Mutating a nanobody against an Ensifer DUF982 protein

The target is a DUF982 domain-containing protein from Ensifer, possibly just one domain of it: MVESWNKCVIISLPELDGAQIVWTPNKATVLLGENWPAASGVAYFDAVDKCSDAMVGTYPWEQVRVAFIAAIAEAKVTRLR

The starting binder is a 121-residue nanobody: EVQLVESGGGLVQPGGSLRLSCAASGSIYDIDLVAWYRQAPGKGRELVAGINKEDTTVYADSVKGRFTISRDNAKNTLYLQMNSLRPEDTAVYYCAFFEFAPLFASFLFYWGQGTLVTVSS

This is the structural model for those sequences.
Amino acid sequence: MVESWNKCVIISLPELDGAQIVWTPNKATVLLGENWPAASGVAYFDAVDKCSDAMVGTYPWEQVRVAFIAAIAEAKVTRLR
Amino acid sequence: EVQLVESGGGLVQPGGSLRLSCAASGSIYDIDLVAWYRQAPGKGRELVAGINKEDTTVYADSVKGRFTISRDNAKNTLYLQMNSLRPEDTAVYYCAFFEFAPLFASFLFYWGQGTLVTVSS
């Protein structure tokens, strides 16, 4: 089982102090569910779907990272890395 | 326990219309996202349309202006009105309900069995 992505994603969210360093679909899921600035849009729904699949082992974790980055861009979340 | 049953699929000629329904039973009070997805043979599952908790709707670019998602809270039913159908809309269509469960730090998801839509002359 892969414990993390090969490269993290670092973002800044309006509701949270400090940069959020995201290494896993698990962390991405929490941010999407609890702290996302606009829970709408195709990329948001796609990221939620893929994170859910990855957490049950039916979707590749690196592809989830791609979907998460698309949701970041869609929501205009500040990406630091 | 939530059970989702889709209906309304079938064979239709290009340019035609269909209305898909998804009846939900059980307790759905805390559902965060409701959506229609589709999967064509040999392709991955893709979002068609969705509604979030604030009633904001979203549509895939390929269906904008042709499909309309709606929800009847009194009947616990989700709808997809599909107009101006094209052969590329041929797929199995699934309704999905997603609930974020903070205690488990995960989305709980519920899927229907799917209903086939075939658009062919």

The site includes the target's helical residues T29 to E34, a loop at A39 to G41, and further helical residues from V42 to M55. Numbering is sequential along each chain, not by an antibody scheme. Every structure and outcome here is a computer prediction, not a lab measurement. Each variant is made from and compared with the parent sequence, the best design so far.

Binder A35, in CDR1, rests on target F45. Is the A35F variant predicted to bind less well than the parent sequence?

Result: Yes, less well. No reliable pose emerges, perhaps because a second ring has no room beside F45.

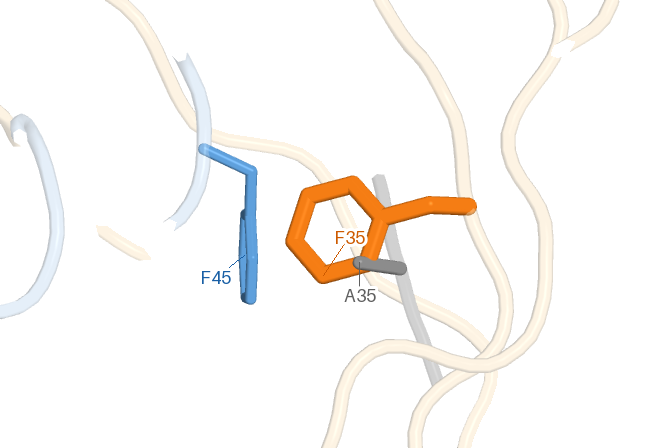
A35F is shown by target F45, with the old side chain gray, the new one orange and the target's residues blue. Dashes in these pictures mark polar contacts in a single prediction; the text counts only contacts that most of the models share.

Binder S106, in CDR3, grazes target T29 and M55. Would S106V hurt binding?

Result: No, likely no real effect. Valine reaches the same residues just as faintly.

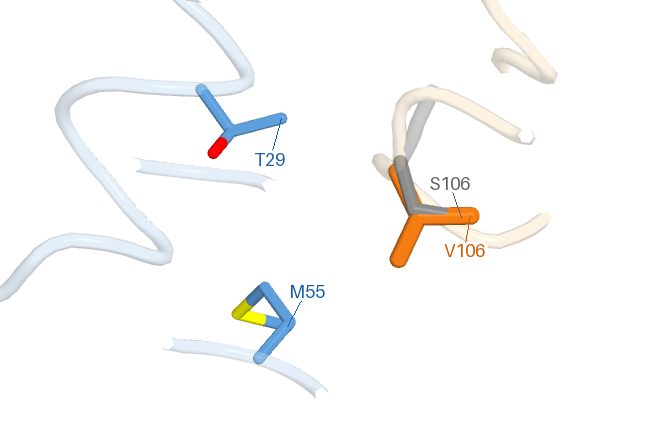
S106V is shown with target T29 and M55.

Binder A105, in CDR3, skims target T29, V30 and M55. Does predicted binding survive A105R intact?

Result: Yes, intact. The arginine and binder F100 both settle against target V30, with no net benefit.

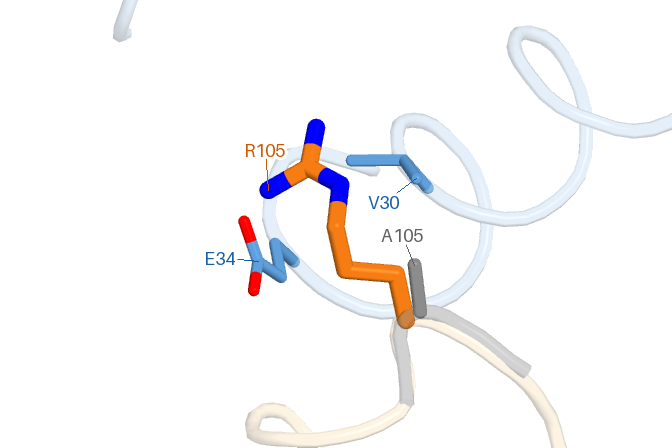
A105R is shown with target V30 and E34.

Binder T56, in CDR2, lies against target S40. Is T56Y expected to bind less well?

Result: No, about as well. Tyrosine only brushes target A38. Binder E54 gains contact with A38 while binder N52 loses its hydrogen bond to the target's A39 backbone, changes that may offset each other.

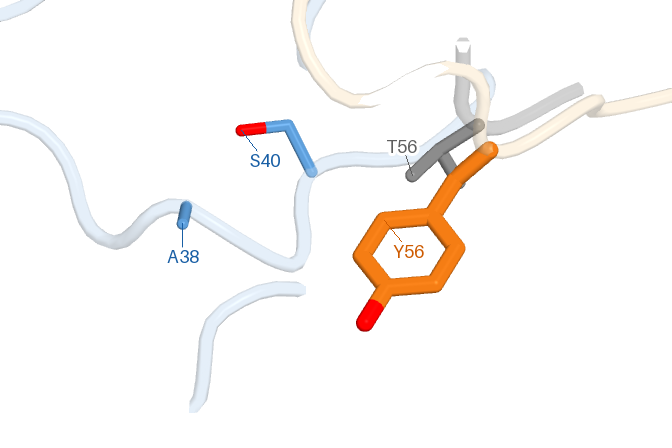
T56Y is shown with target A38 and S40.

Binder V58, in CDR2, covers target G41, V42 and F45, while binder A105 skims V30 and its neighbors. Would V58Y+A105R hurt?

Result: Yes, it is predicted to hurt, and the pose becomes uncertain. A105R alone is tolerated, so the likelier cause is tyrosine crowding a spot that suits valine.

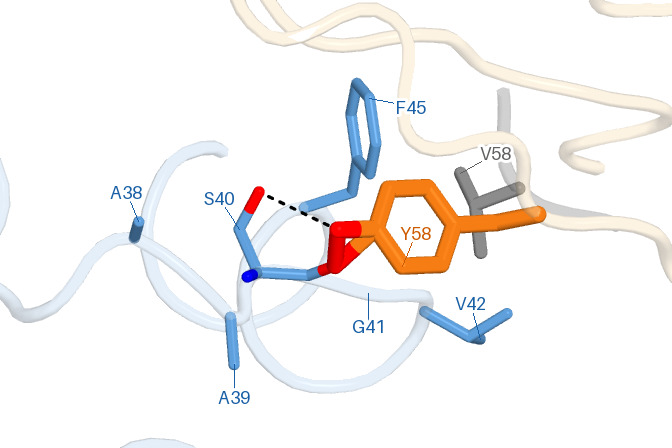
V58Y is shown with target A38 through V42 and F45.

Binder A35 meets target F45, and binder S106 grazes T29 and M55. Does modelled binding survive A35L+S106P?

Result: No, it weakens greatly, with no dependable pose. Leucine may crowd F45, or proline may distort CDR3; the pair cannot separate these explanations.

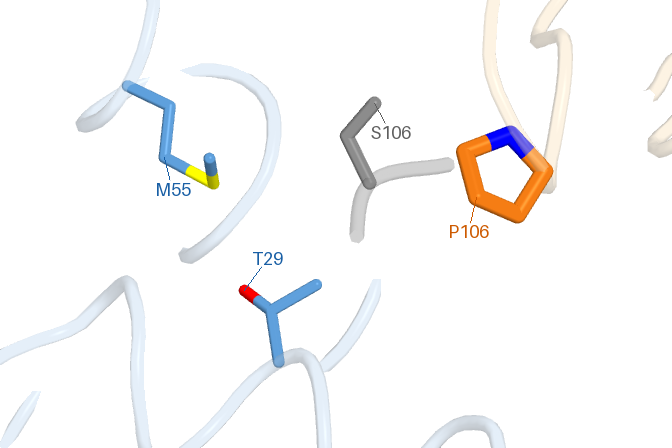
S106P is shown with target T29 and M55, the variant laid onto the earlier design's pose.

Binder F109, in CDR3, leans on target S52. Is F109H predicted to bind less well?

Result: No, it binds better in the model and becomes the parent sequence. Histidine keeps the S52 contact, while binder F98 gains target D49 and binder F100 gains V30. A smaller, polar ring plausibly suits this polar part of the helix.

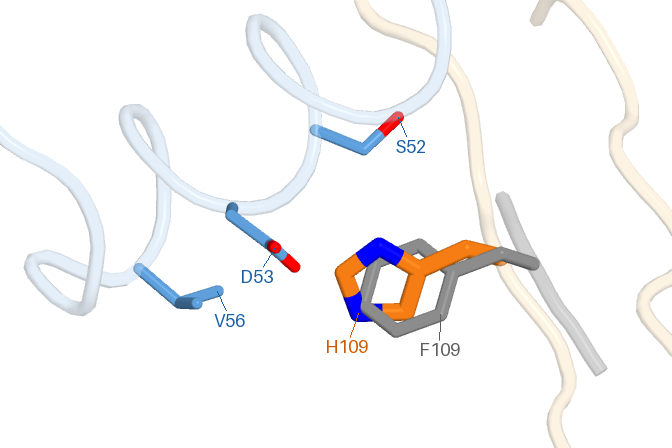
F109H is shown with target S52, D53 and V56.

Binder L33, in CDR1, nestles against target Y44, F45 and V48, and binder F107, in CDR3, against T29, L32, G33 and V48. Would L33H+F107Y hurt?

Result: Yes, it is predicted to hurt badly. Y107 hydrogen-bonds to target Y44 and, through its backbone, to S52, but gives up T29 and L32. H33 loses Y44, and binder Y37 loses its hold on target F45 and D49. The new bonds apparently cannot repay the lost packing, though neither mutation is isolated.

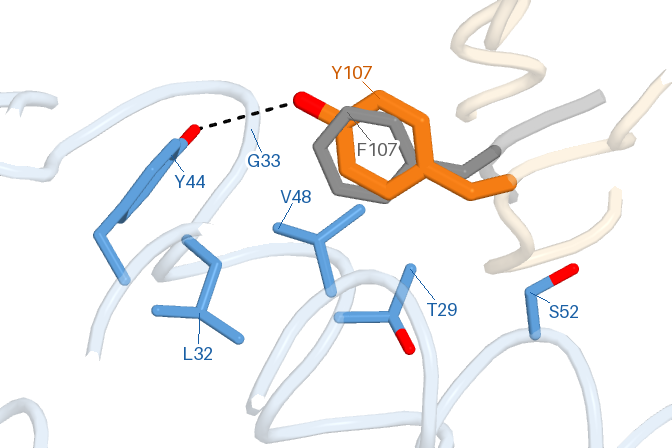
F107Y is shown with target T29, L32, G33, Y44, V48 and S52.

Binder P102, in CDR3, has only a glancing contact with target E34. Does predicted binding survive P102R intact?

Result: Yes, with no real change. Arginine forms a salt bridge to E34, but such pairs often add little when water competes for both charges.

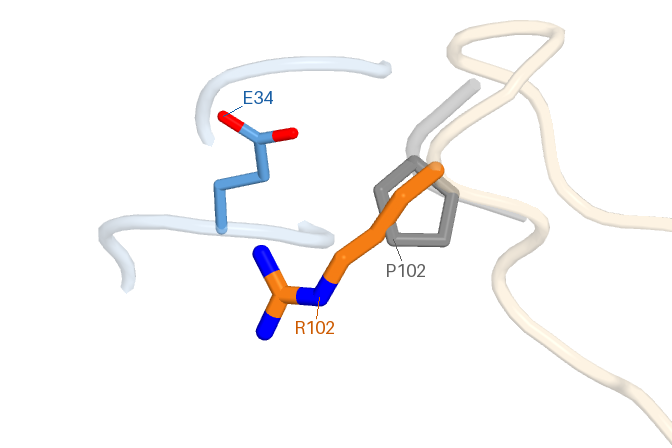
P102R is shown with target E34.

Binder L33 sits on target Y44, F45 and V48, and binder F100, in CDR3, on T29, V30, G33 and E34. Is L33Y+F100H expected to bind less well?

Result: Yes, far less well. Y33 reaches A39 and hydrogen-bonds to Y44 but leaves V48, while H100 leaves T29 and V30. Either loss of nonpolar contact could be responsible.

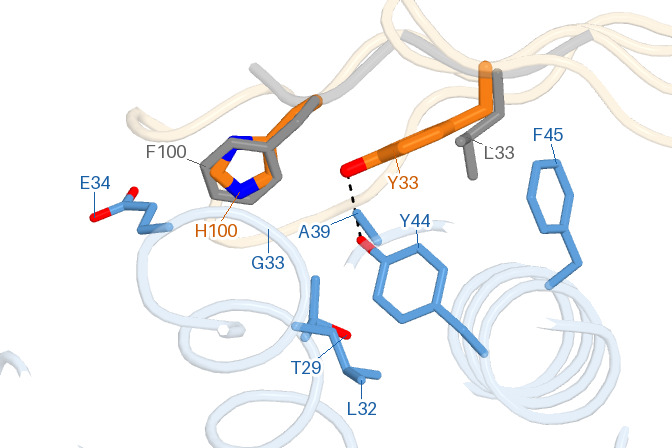
L33Y+F100H is shown with target T29, L32, G33, E34, A39, Y44 and F45.

Binder F100 spans target T29, V30, G33 and E34, while binder A105 skims N26, T29, V30 and M55. Would F100Y+A105G hurt?

Result: No, it should help, and both mutations join the parent sequence. Y100 lets go of T29 but keeps the rest and hydrogen-bonds to E34. G105 keeps the same faint contacts. The new bond is a plausible reason, but glycine's flexibility could also contribute.

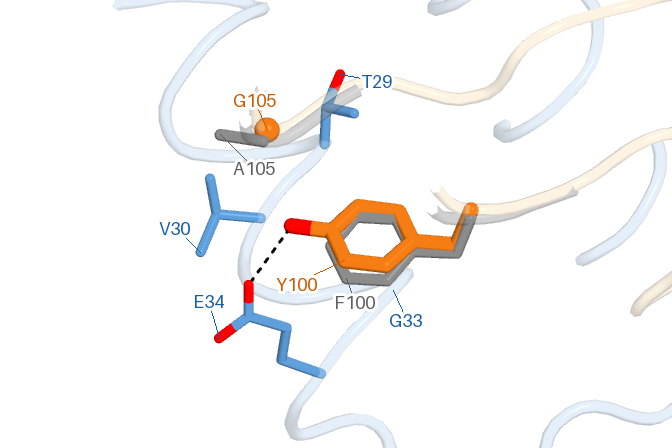
F100Y+A105G is shown with target T29, V30, G33 and E34.

Binder A35 touches target F45, and binder H109 touches S52. Does modelled binding survive A35I+H109Y?

Result: No, it weakens. Both keep their partners and binder S106 gains target M55, but binder Y37 loses its bond to the F45 backbone, L47 loses target V42 and F107 loses target L32. Extra bulk at either position may nudge the binder out of place.

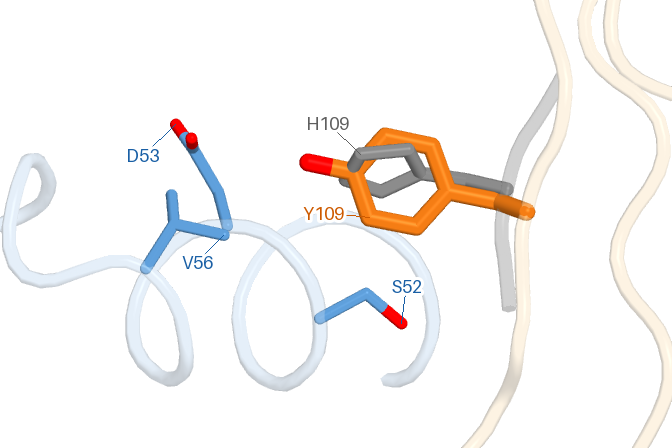
H109Y is shown with target S52, D53 and V56.

Binder N52, in CDR2, hydrogen-bonds to the backbone of target A39. Is N52V predicted to bind less well?

Result: Yes, less well. Valine lies against target S40 and F45, but its side chain cannot make that bond. Binder H109 gains a bond to target S52, binder F98 trades V48 for F45, and binder Y37 loses F45 and D49. Asparagine may help set the binder's position.

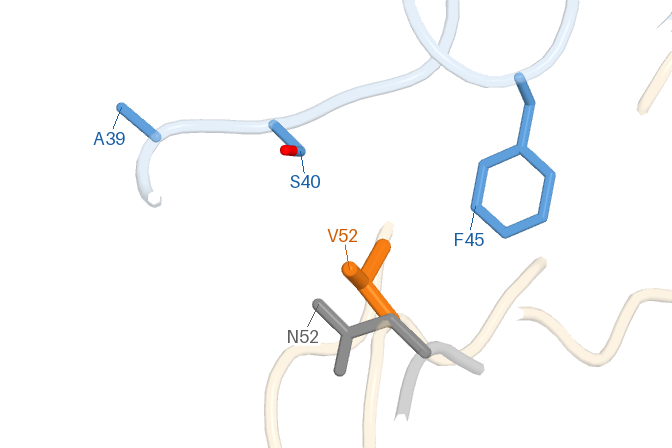
N52V is shown with target A39, S40 and F45.

Binder T56 rests on target S40. Would T56I hurt?

Result: No, likely no real effect. Isoleucine hardly reaches S40, and with tyrosine also tolerated, this position seems to contribute little.

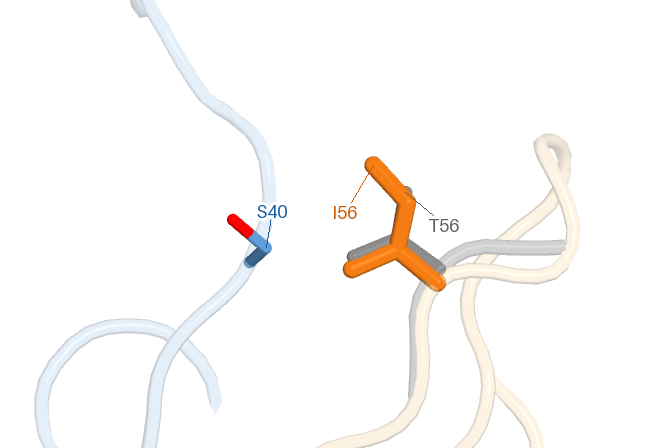
T56I is shown with target S40.

Binder L33 fits against target Y44, F45 and V48. Does predicted binding survive L33W intact?

Result: No, it weakens sharply. Tryptophan bonds to the A39 backbone and touches S40 and F45, but abandons Y44 and V48. Binder A35 and Y37 lose F45, and binder F98 loses D49. Every ring tried at 33 appears in a much poorer variant, suggesting that the space fits leucine's shape.

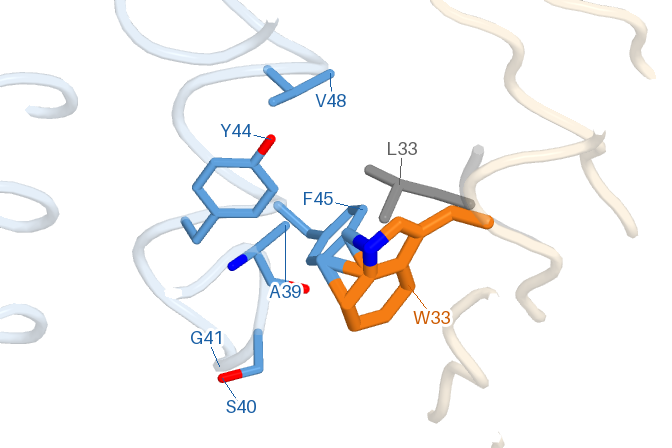
L33W is shown with target A39, S40, G41, Y44, F45 and V48.

Binder F98, in CDR3, presses on target V48 and D49. Is F98I expected to bind less well?

Result: No, it is expected to bind better, and I98 enters the parent sequence. Isoleucine only brushes those residues, but binder Y37 and H109 now hydrogen-bond to D49, and the binder's F107 backbone to S52. Lost are Y37's bond to the F45 backbone, binder R45's salt bridge to D49 and H109's packing on S52. Removing the ring may give polar partners better access to D49.

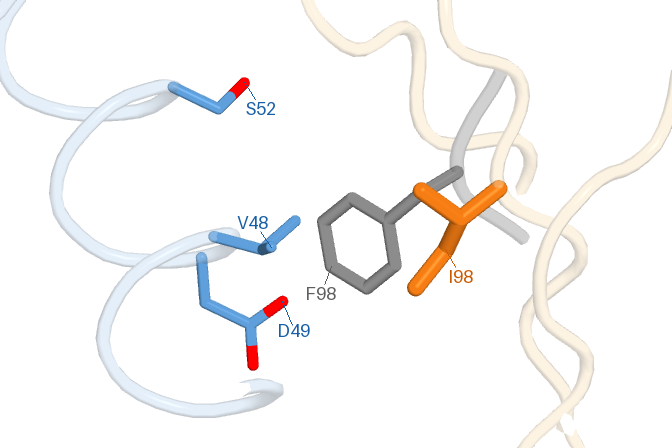
F98I is shown with target V48, D49 and S52.

Binder F107 lies across target T29, L32, G33 and V48, its backbone bonded to S52. Would F107T hurt?

Result: Yes, it is predicted to hurt severely, leaving no trustworthy pose. Threonine is probably too small and polar to fill this largely nonpolar spot.

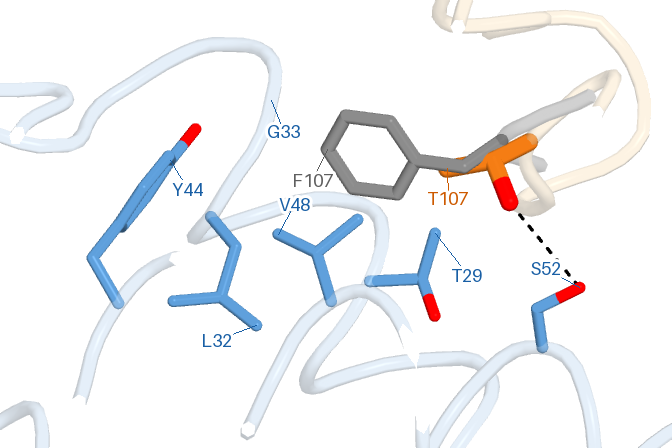
F107T is shown with target T29, L32, G33, Y44, V48 and S52.

The best design carries F98I+F100Y+A105G+F109H. It is predicted to bind far better than the start, with a confidently modelled interface: EVQLVESGGGLVQPGGSLRLSCAASGSIYDIDLVAWYRQAPGKGRELVAGINKEDTTVYADSVKGRFTISRDNAKNTLYLQMNSLRPEDTAVYYCAFIEYAPLFGSFLHYWGQGTLVTVSS

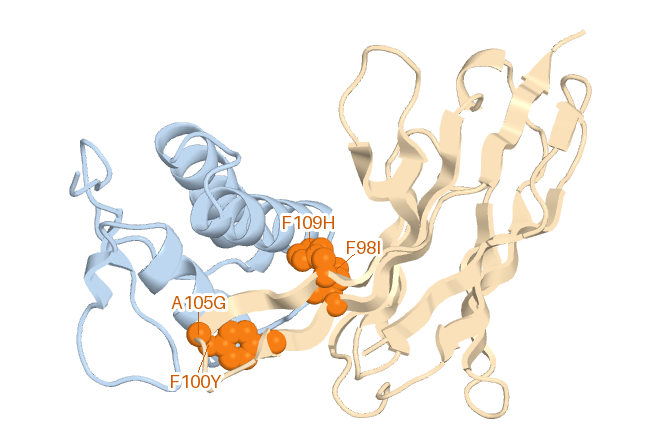
The whole final complex is shown with the target pale blue, the binder pale orange and the side chains changed from the start as orange spheres.

What does this target want from a binder? The predictions favor compact nonpolar side chains around target F45, supplied by binder L33, A35, L47 and V58, and a phenylalanine at 107 across target T29, L32, G33 and V48. Around this core they favor hydrogen bonds: binder N52 to the target's A39 backbone, Y100 to E34, and Y37 and H109 to D49, with isoleucine preferred over phenylalanine at 98.

Binder positions 56, 102, 105 and 106 tolerate the single mutations tried, without gain. The predictions argue against rings at 33, a small polar residue at 107, valine at 52 and extra bulk at 35 and probably 58. A new hydrogen bond or salt bridge is not enough in itself, especially when core packing is lost along the way.